Q: The target is a YruB-family glutaredoxin-like protein from Methanocella.

Target sequence: MKKVKIYSQPTCPDCNNVKAYLDRKGVPYEDINVQEDKKAMEEMVRRYGIRVTPVIIIGDRVMVGFNAPKLNKLLSAED

Starting minibinder: PGASDRAMREFRAALREVDAEVTPEGEMSDAAMDRFARELKRDAGGKVSLASARNFVALPRDMVREARRRQ

In silico complex, binder last:
Amino acid sequence: MKKVKIYSQPTCPDCNNVKAYLDRKGVPYEDINVQEDKKAMEEMVRRYGIRVTPVIIIGDRVMVGFNAPKLNKLLSAED
Amino acid sequence: PGASDRAMREFRAALREVDAEVTPEGEMSDAAMDRFARELKRDAGGKVSLASARNFVALPRDMVREARRRQ
């Protein structure tokens, strides 16, 4: 089973769109709130070099921002 | 050493730029917020909306406010 993580903020429109999309598709994900978790925010920057949300991690793949066609492609890819 | 060191260095530099734009009262002008948001969107390859980028700028602004309250 692929693990999906989302670095997000509750007030972030694009973040909420990603989560709503995954909810509709029935795809489970871990929501990491970078407003409340400063260590997670620094890990996002340090590990991925990205200073804005959403950052979506699917297995070992990284997507920045919400792009439904790309997200579908990454979710359907085998390992 | 590697890409993570550069990314953290750039992040800390961005925090210093934000700190310079936060008033002693803890406020940041709309112009400054928009400028930082446009920079973040550009750095992300245009892949996030300006509204989401602007929402993110509030994070370093609030970090500056909190640090100043410790004084």
């Amino acid at each position: 089973m692929k693990k999906v993580k989302i670095y997000s903020q509750p007030t972030c429109p694009d973040c909420n769109n990603v989560k709503a999309y995954l909810d509709r598709k029935g795809v489970p994900y871990e929501d990491i709130n970078v407003q409340e978790d400063k260590k997670a925010m620094e890990e996002m920057v340090r590990r991925y070099g990205i200073r804005v949300t959403p950052v979506i991690i699917i297995g070992d793949r990284v997507m920045v921002g919400f792009n439904a066609p790309k997200l579908n492609k990454l979710l359907s890819a085998e390992d | 050493p590697g890409a993570s060191d550069r990314a953290m260095r750039e992040f800390r530099a961005a925090l210093r730029e934000v700190d310079a734009e936060v008033t002693p009262e803890g406020e940041m002008s709309d112009a400054a917020m928009d400028r930082f948001a446009r920079e973040l969107k550009r750095d992300a390859g245009g892949k996030v909306s300006l509204a989401s980028a602007r929402n993110f700028v509030a994070l370093p602004r609030d970090m500056v406010r909190e640090a100043r309250r410790r004084q």

A: Every structure and every gain, loss or tie here is computed, not measured.

Q: What does the binder change E10R/V48A do in the first round?

A: It ranks far worse than the start. Binder E10 had a backbone hydrogen bond to target R51, and binder V48 rested against target V52. The variant cannot be placed reliably, so neither change can be singled out.

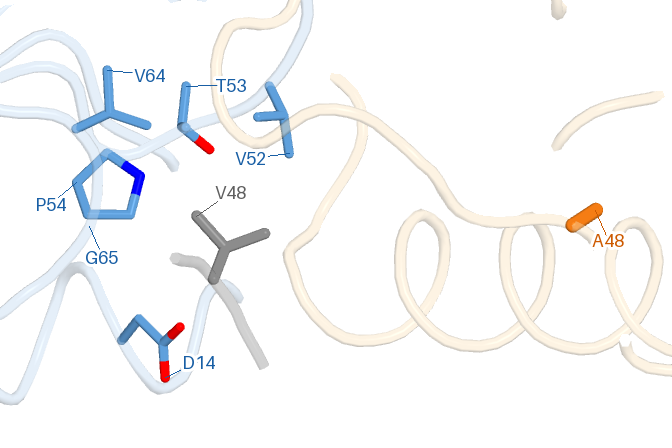
V48A overlaid on the earlier pose, with the old side chain gray, the new one orange, and target residues including V52 and V64 blue. In every panel, a dashed line is a polar contact in that particular model; some don't hold up in repeat predictions, and the text doesn't count them.

Q: What about F11D/A51S?

A: The pair is predicted to impair binding severely. Binder F11 covered target M41, V45 and R51, while binder A51 only grazed target P13. No dependable pose emerges. A carboxylate may suit that greasy patch poorly, though the serine could also matter.

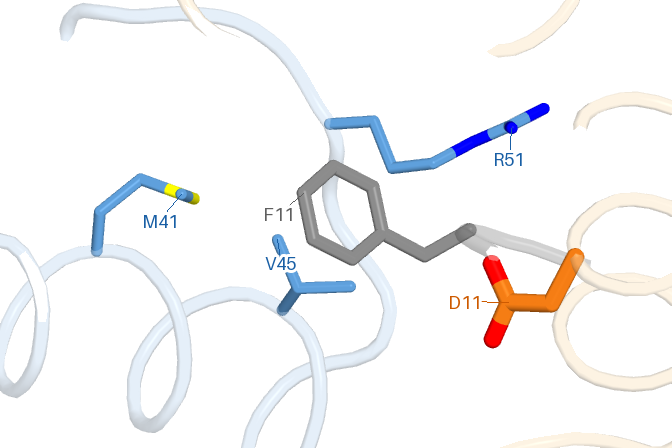
F11D with target M41, V45 and R51.

Q: And A7S, in helix 1?

A: It ranks about level, so the start remains the baseline. Alanine sat against target V45, whereas serine just brushes V45 and G49. Binder L59 also loses target M41, at no evident cost.

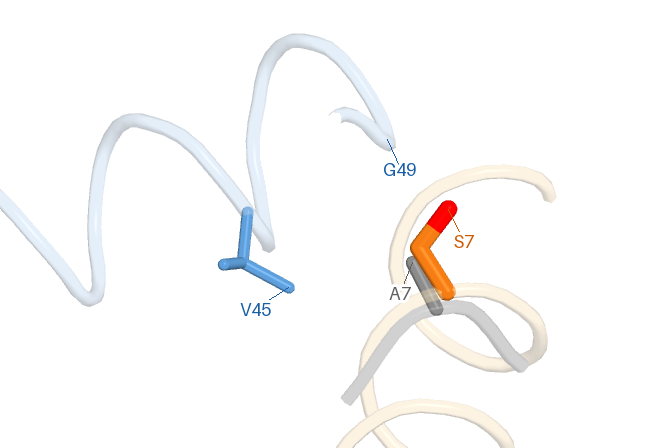
A7S beside target V45 and G49.

Q: How does A7V/F56W fare?

A: It is inferior by the score. Valine adds target G49 to the V45 contact. Tryptophan keeps phenylalanine's target partners, M44, R51, V52 and T53, and gains M41 as binder L59 loses it. The added bulk may fit awkwardly at either position.

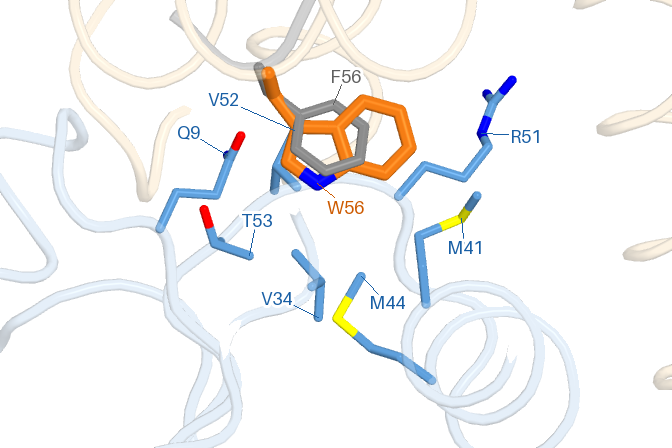
F56W among target M41, M44, R51, V52 and T53.

Q: What happens with F56Y alone?

A: It is predicted to destabilize the complex greatly. With no trustworthy pose, the new contacts are unknown. Tyrosine adds only a hydroxyl, so the site lined by target M44, R51, V52 and T53 may have little room beyond phenylalanine.

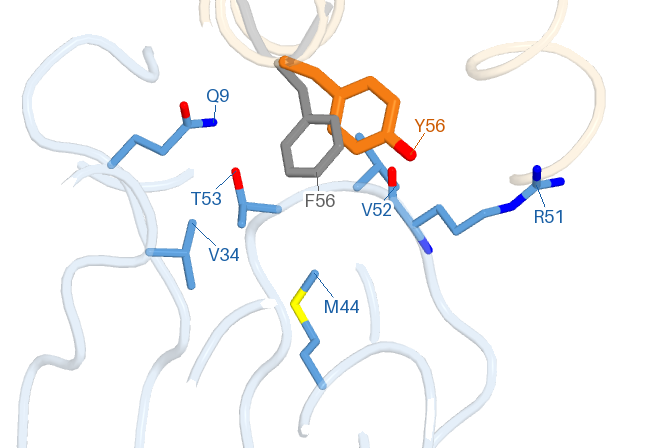
F56Y overlaid on the earlier pose, with target M44, R51, V52 and T53.

Q: And F11L?

A: Predicted binding is essentially unchanged, and the baseline stays. Leucine gives up target M41 but holds V45 and R51, suggesting that an aromatic ring is optional here.

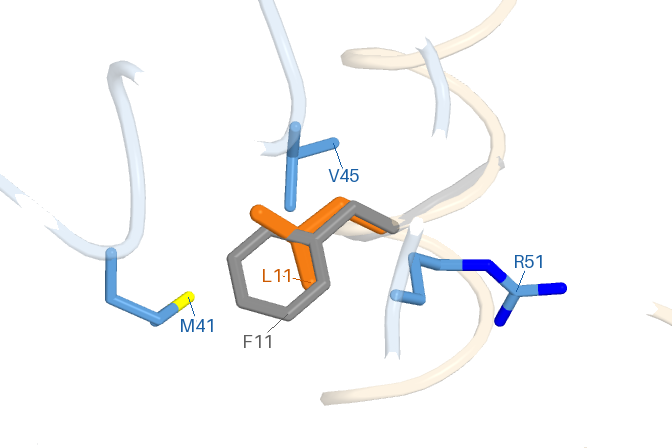
F11L with target M41, V45 and R51.

Q: What does P60L do in helix 3?

A: It ranks far better and becomes the baseline. Neither residue makes lasting contact with the target. Elsewhere, binder E10 gains a salt bridge to target R51, binder F56 reaches target M41, and binder L40 leaves R51. Proline lacks the amide hydrogen that helices use for backbone bonding, so replacing it may settle helix 3 and help indirectly.

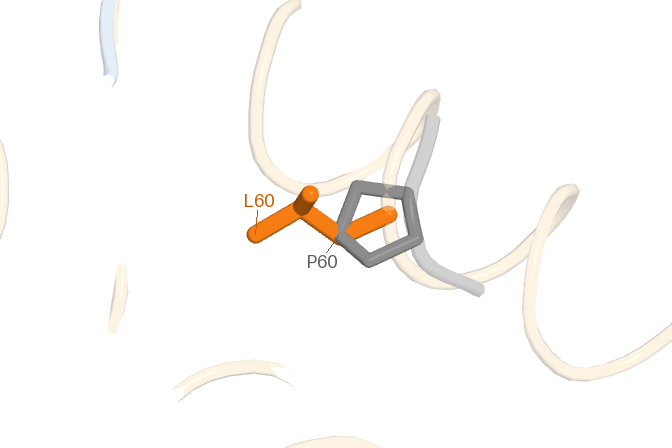
P60L, with no target residue near enough to draw.

Q: How about V48L, in the loop?

A: This is far inferior by the score. Valine lay against target V52, and the leucine variant finds no convincing placement. The spot may require valine's compact, branched shape.

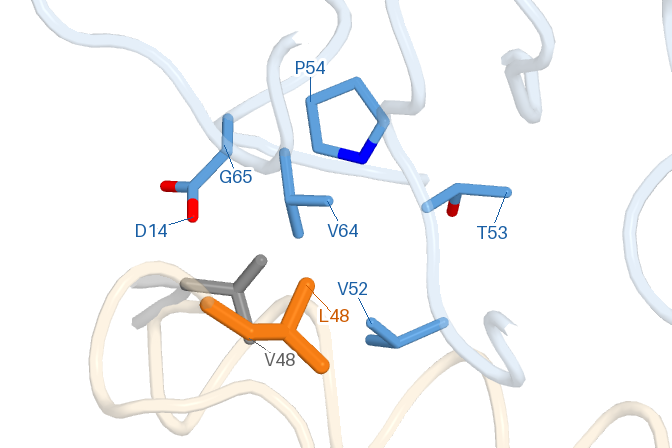
V48L overlaid on the earlier pose, near target V52, P54 and V64.

Q: What comes of F56H?

A: It roughly ties the baseline and is not kept. Histidine still touches target M41, R51 and V52, loses M44 and T53, and hydrogen-bonds to Q9 and the R51 backbone. Binder N55 loses its bond to the backbone of target T11. The smaller ring's polar contacts may offset these losses.

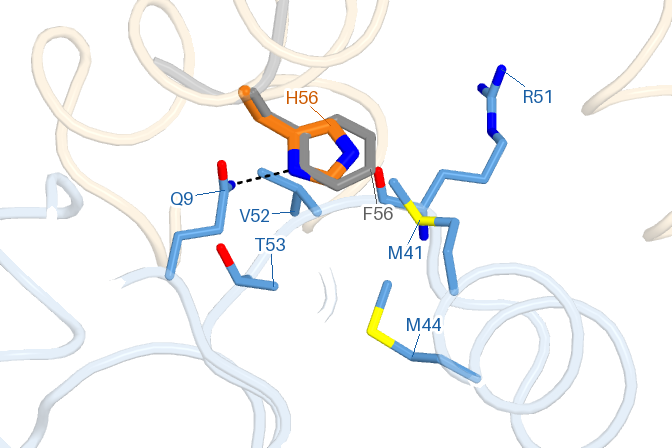
F56H among target Q9, M41, R51 and V52.

Q: And A44E/V48T?

A: Together they are predicted to impair binding sharply. Binder A44 skimmed target V52 and V64, while glutamate meets I50, R51 and V52, forming a salt bridge with R51 and a hydrogen bond to its backbone. Binder E10 and D43 both lose their bridges to that arginine, perhaps through competition. Threonine keeps target V52 but brings a hydroxyl to a nonpolar contact. Either change could be responsible.

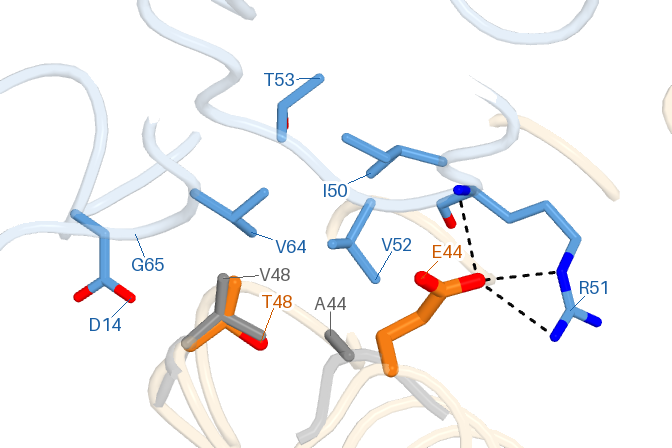
A44E/V48T with target I50, R51, V52 and V64.

Q: Where does F11Y/N55F land?

A: About even, leaving the baseline in place. Tyrosine retains target M41, V45 and R51. Binder N55 hydrogen-bonded to target Q9 and T11, and phenylalanine instead leans on T11 and P13, possibly a fair trade.

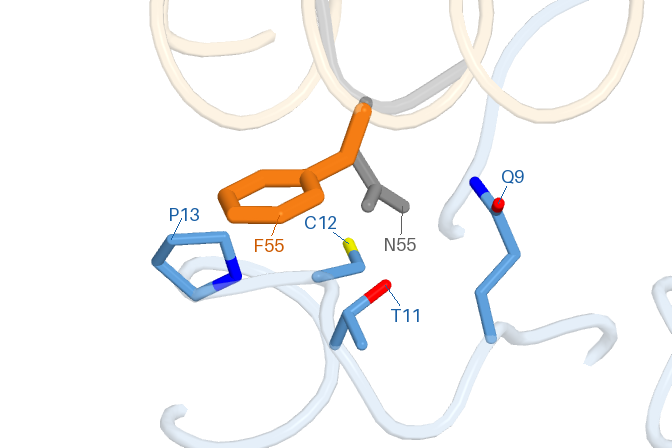
N55F beside target Q9, T11, C12 and P13.

Q: What about F11Y/A14F?

A: This pair is predicted to improve binding and is carried forward. Tyrosine now holds target V45 and R51 without M41. Binder F14 lightly touches target R51, where alanine had no lasting contact, and binder L40 regains it. Enclosing the arginine more fully may help, but neither change is tested alone.

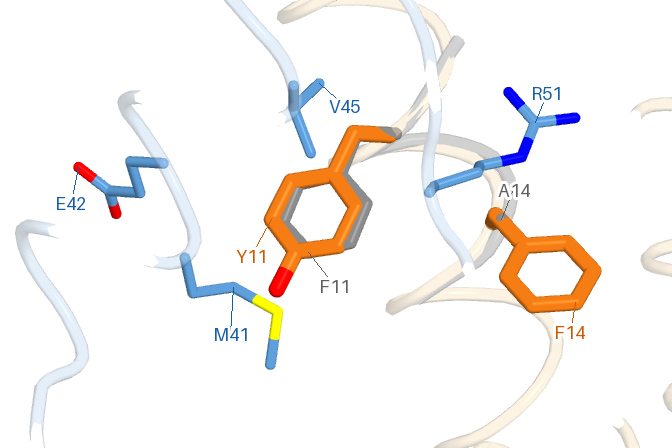
F11Y/A14F with target M41, E42, V45 and R51.

Q: How does A7S behave on this baseline?

A: Again it ranks about the same and is left out. Alanine here only grazed target V45 and G49, and serine sits closer against V45. Either small side chain seems acceptable.

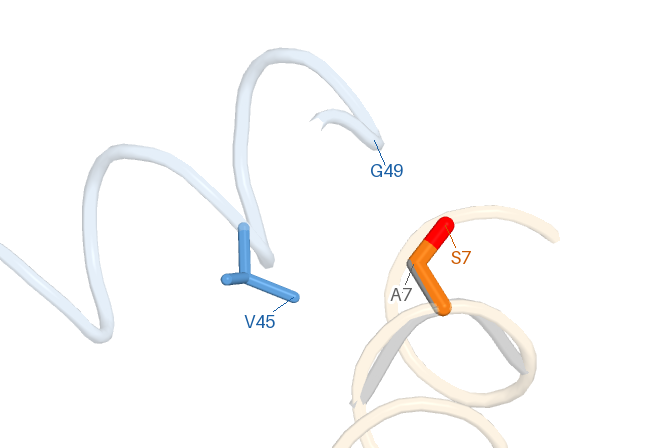
A7S near target V45 and G49.

Q: And V48H?

A: It ranks far worse. Histidine keeps target V52 and adds V64, while binder K47 moves away from target V64 and the like-charged K70. The contacts do not clearly explain so large a drop, though a bigger, polar ring may distort the loop.

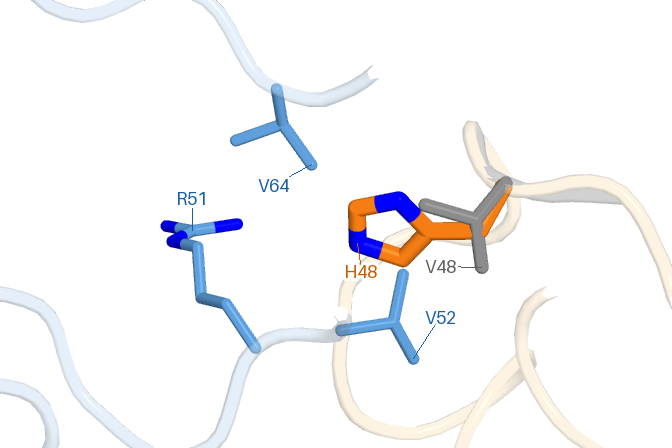
V48H with target R51, V52 and V64, the old binder overlaid on the new pose.

Q: What is the effect of E10F/L40M?

A: It is predicted to destabilize the complex substantially. Binder E10 only brushed target R51 in this baseline, and phenylalanine finds no steady partner. Methionine keeps leucine's contact with target V52 but loses R51. Both withdraw from the arginine, which may account for the decline.

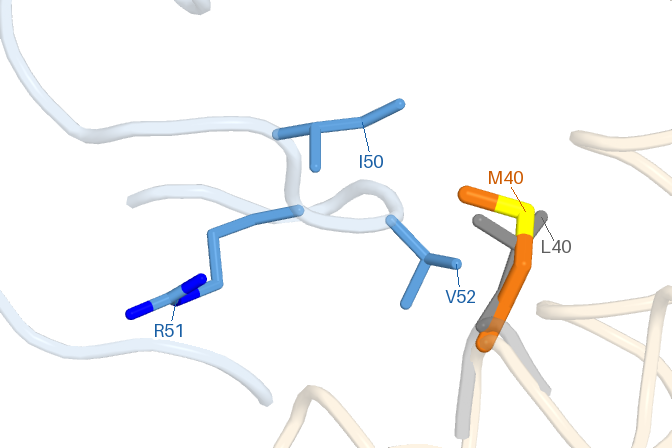
L40M with target I50, R51 and V52.

Q: How does A13E/N55S compare?

A: It is superior by the score and becomes the baseline. Binder position 13 has no persistent target contact before or after. Serine keeps asparagine's hydrogen bonds to target Q9 and T11, exchanging packing on T11 for a bond to its backbone. Binder F14 also settles onto target R51. The shorter side chain may fit better, but the glutamate could contribute too.

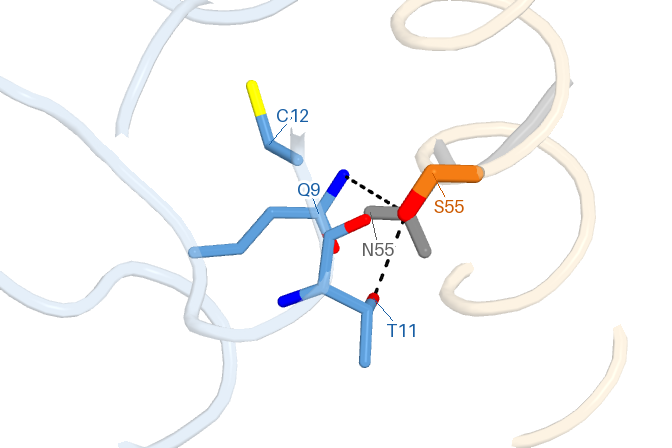
N55S beside target Q9, T11 and C12.

Q: And E10K/Y11R?

A: That ranks worse and is dropped. Lysine replaces a salt bridge to target R51 with a nearby like charge. Binder R11 keeps target V45 and gains M41 but loses R51, as does binder F14. Repulsion from the added positive charges is a plausible cause.

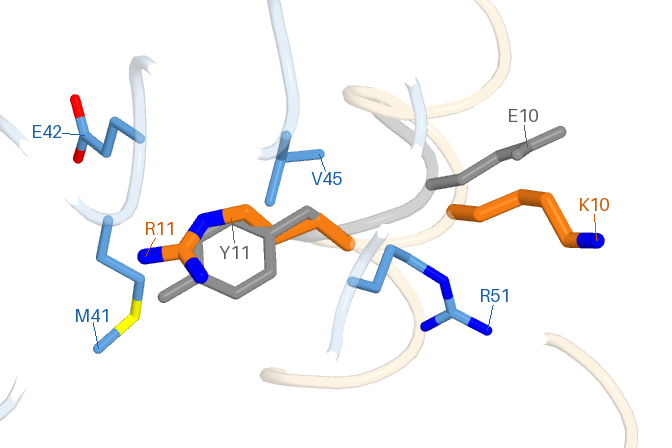
E10K/Y11R with target M41, E42, V45 and R51.

Q: Which design is best overall?

A: The one carrying F11Y/A13E/A14F/N55S/P60L, which ranks far better than the start and has a confidently predicted interface.

Its sequence: PGASDRAMREYREFLREVDAEVTPEGEMSDAAMDRFARELKRDAGGKVSLASARSFVALLRDMVREARRRQ

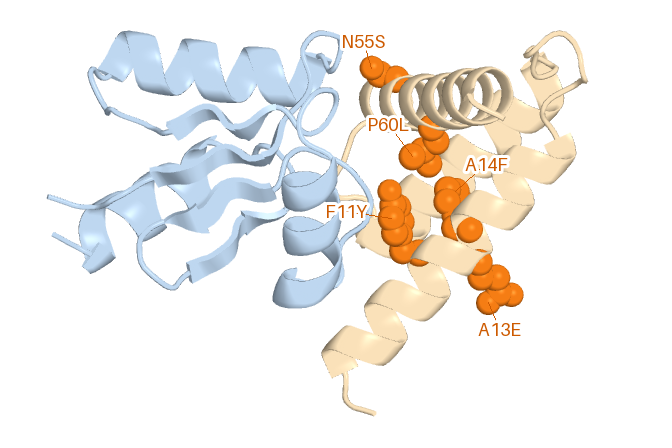
The whole final complex, with the target pale blue, the binder pale orange, and side chains differing from the start as orange spheres.

Q: What does this target want from a binder?

A: The predictions favor surrounding target R51 with acids at binder positions 10 and 43 and hydrophobic or aromatic side chains at 11, 14, 40 and 56. Binder M8 and Y11 cover target V45, and binder V48 meets target V52. Position 56 accepts phenylalanine or histidine. Along the polar edge, small hydrogen-bonding residues suit the models: binder S49 and S52 for target D14, and binder S55 for target Q9 and T11. Away from direct contact, leucine is strongly favored over proline at binder position 60.

The predictions argue against leucine or histidine at binder position 48 and tyrosine at 56. From paired changes only, they also disfavor alanine or threonine at 48, tryptophan at 56, positive charge at 10, either charge at 11, an extra acid at 44, and E10F/L40M.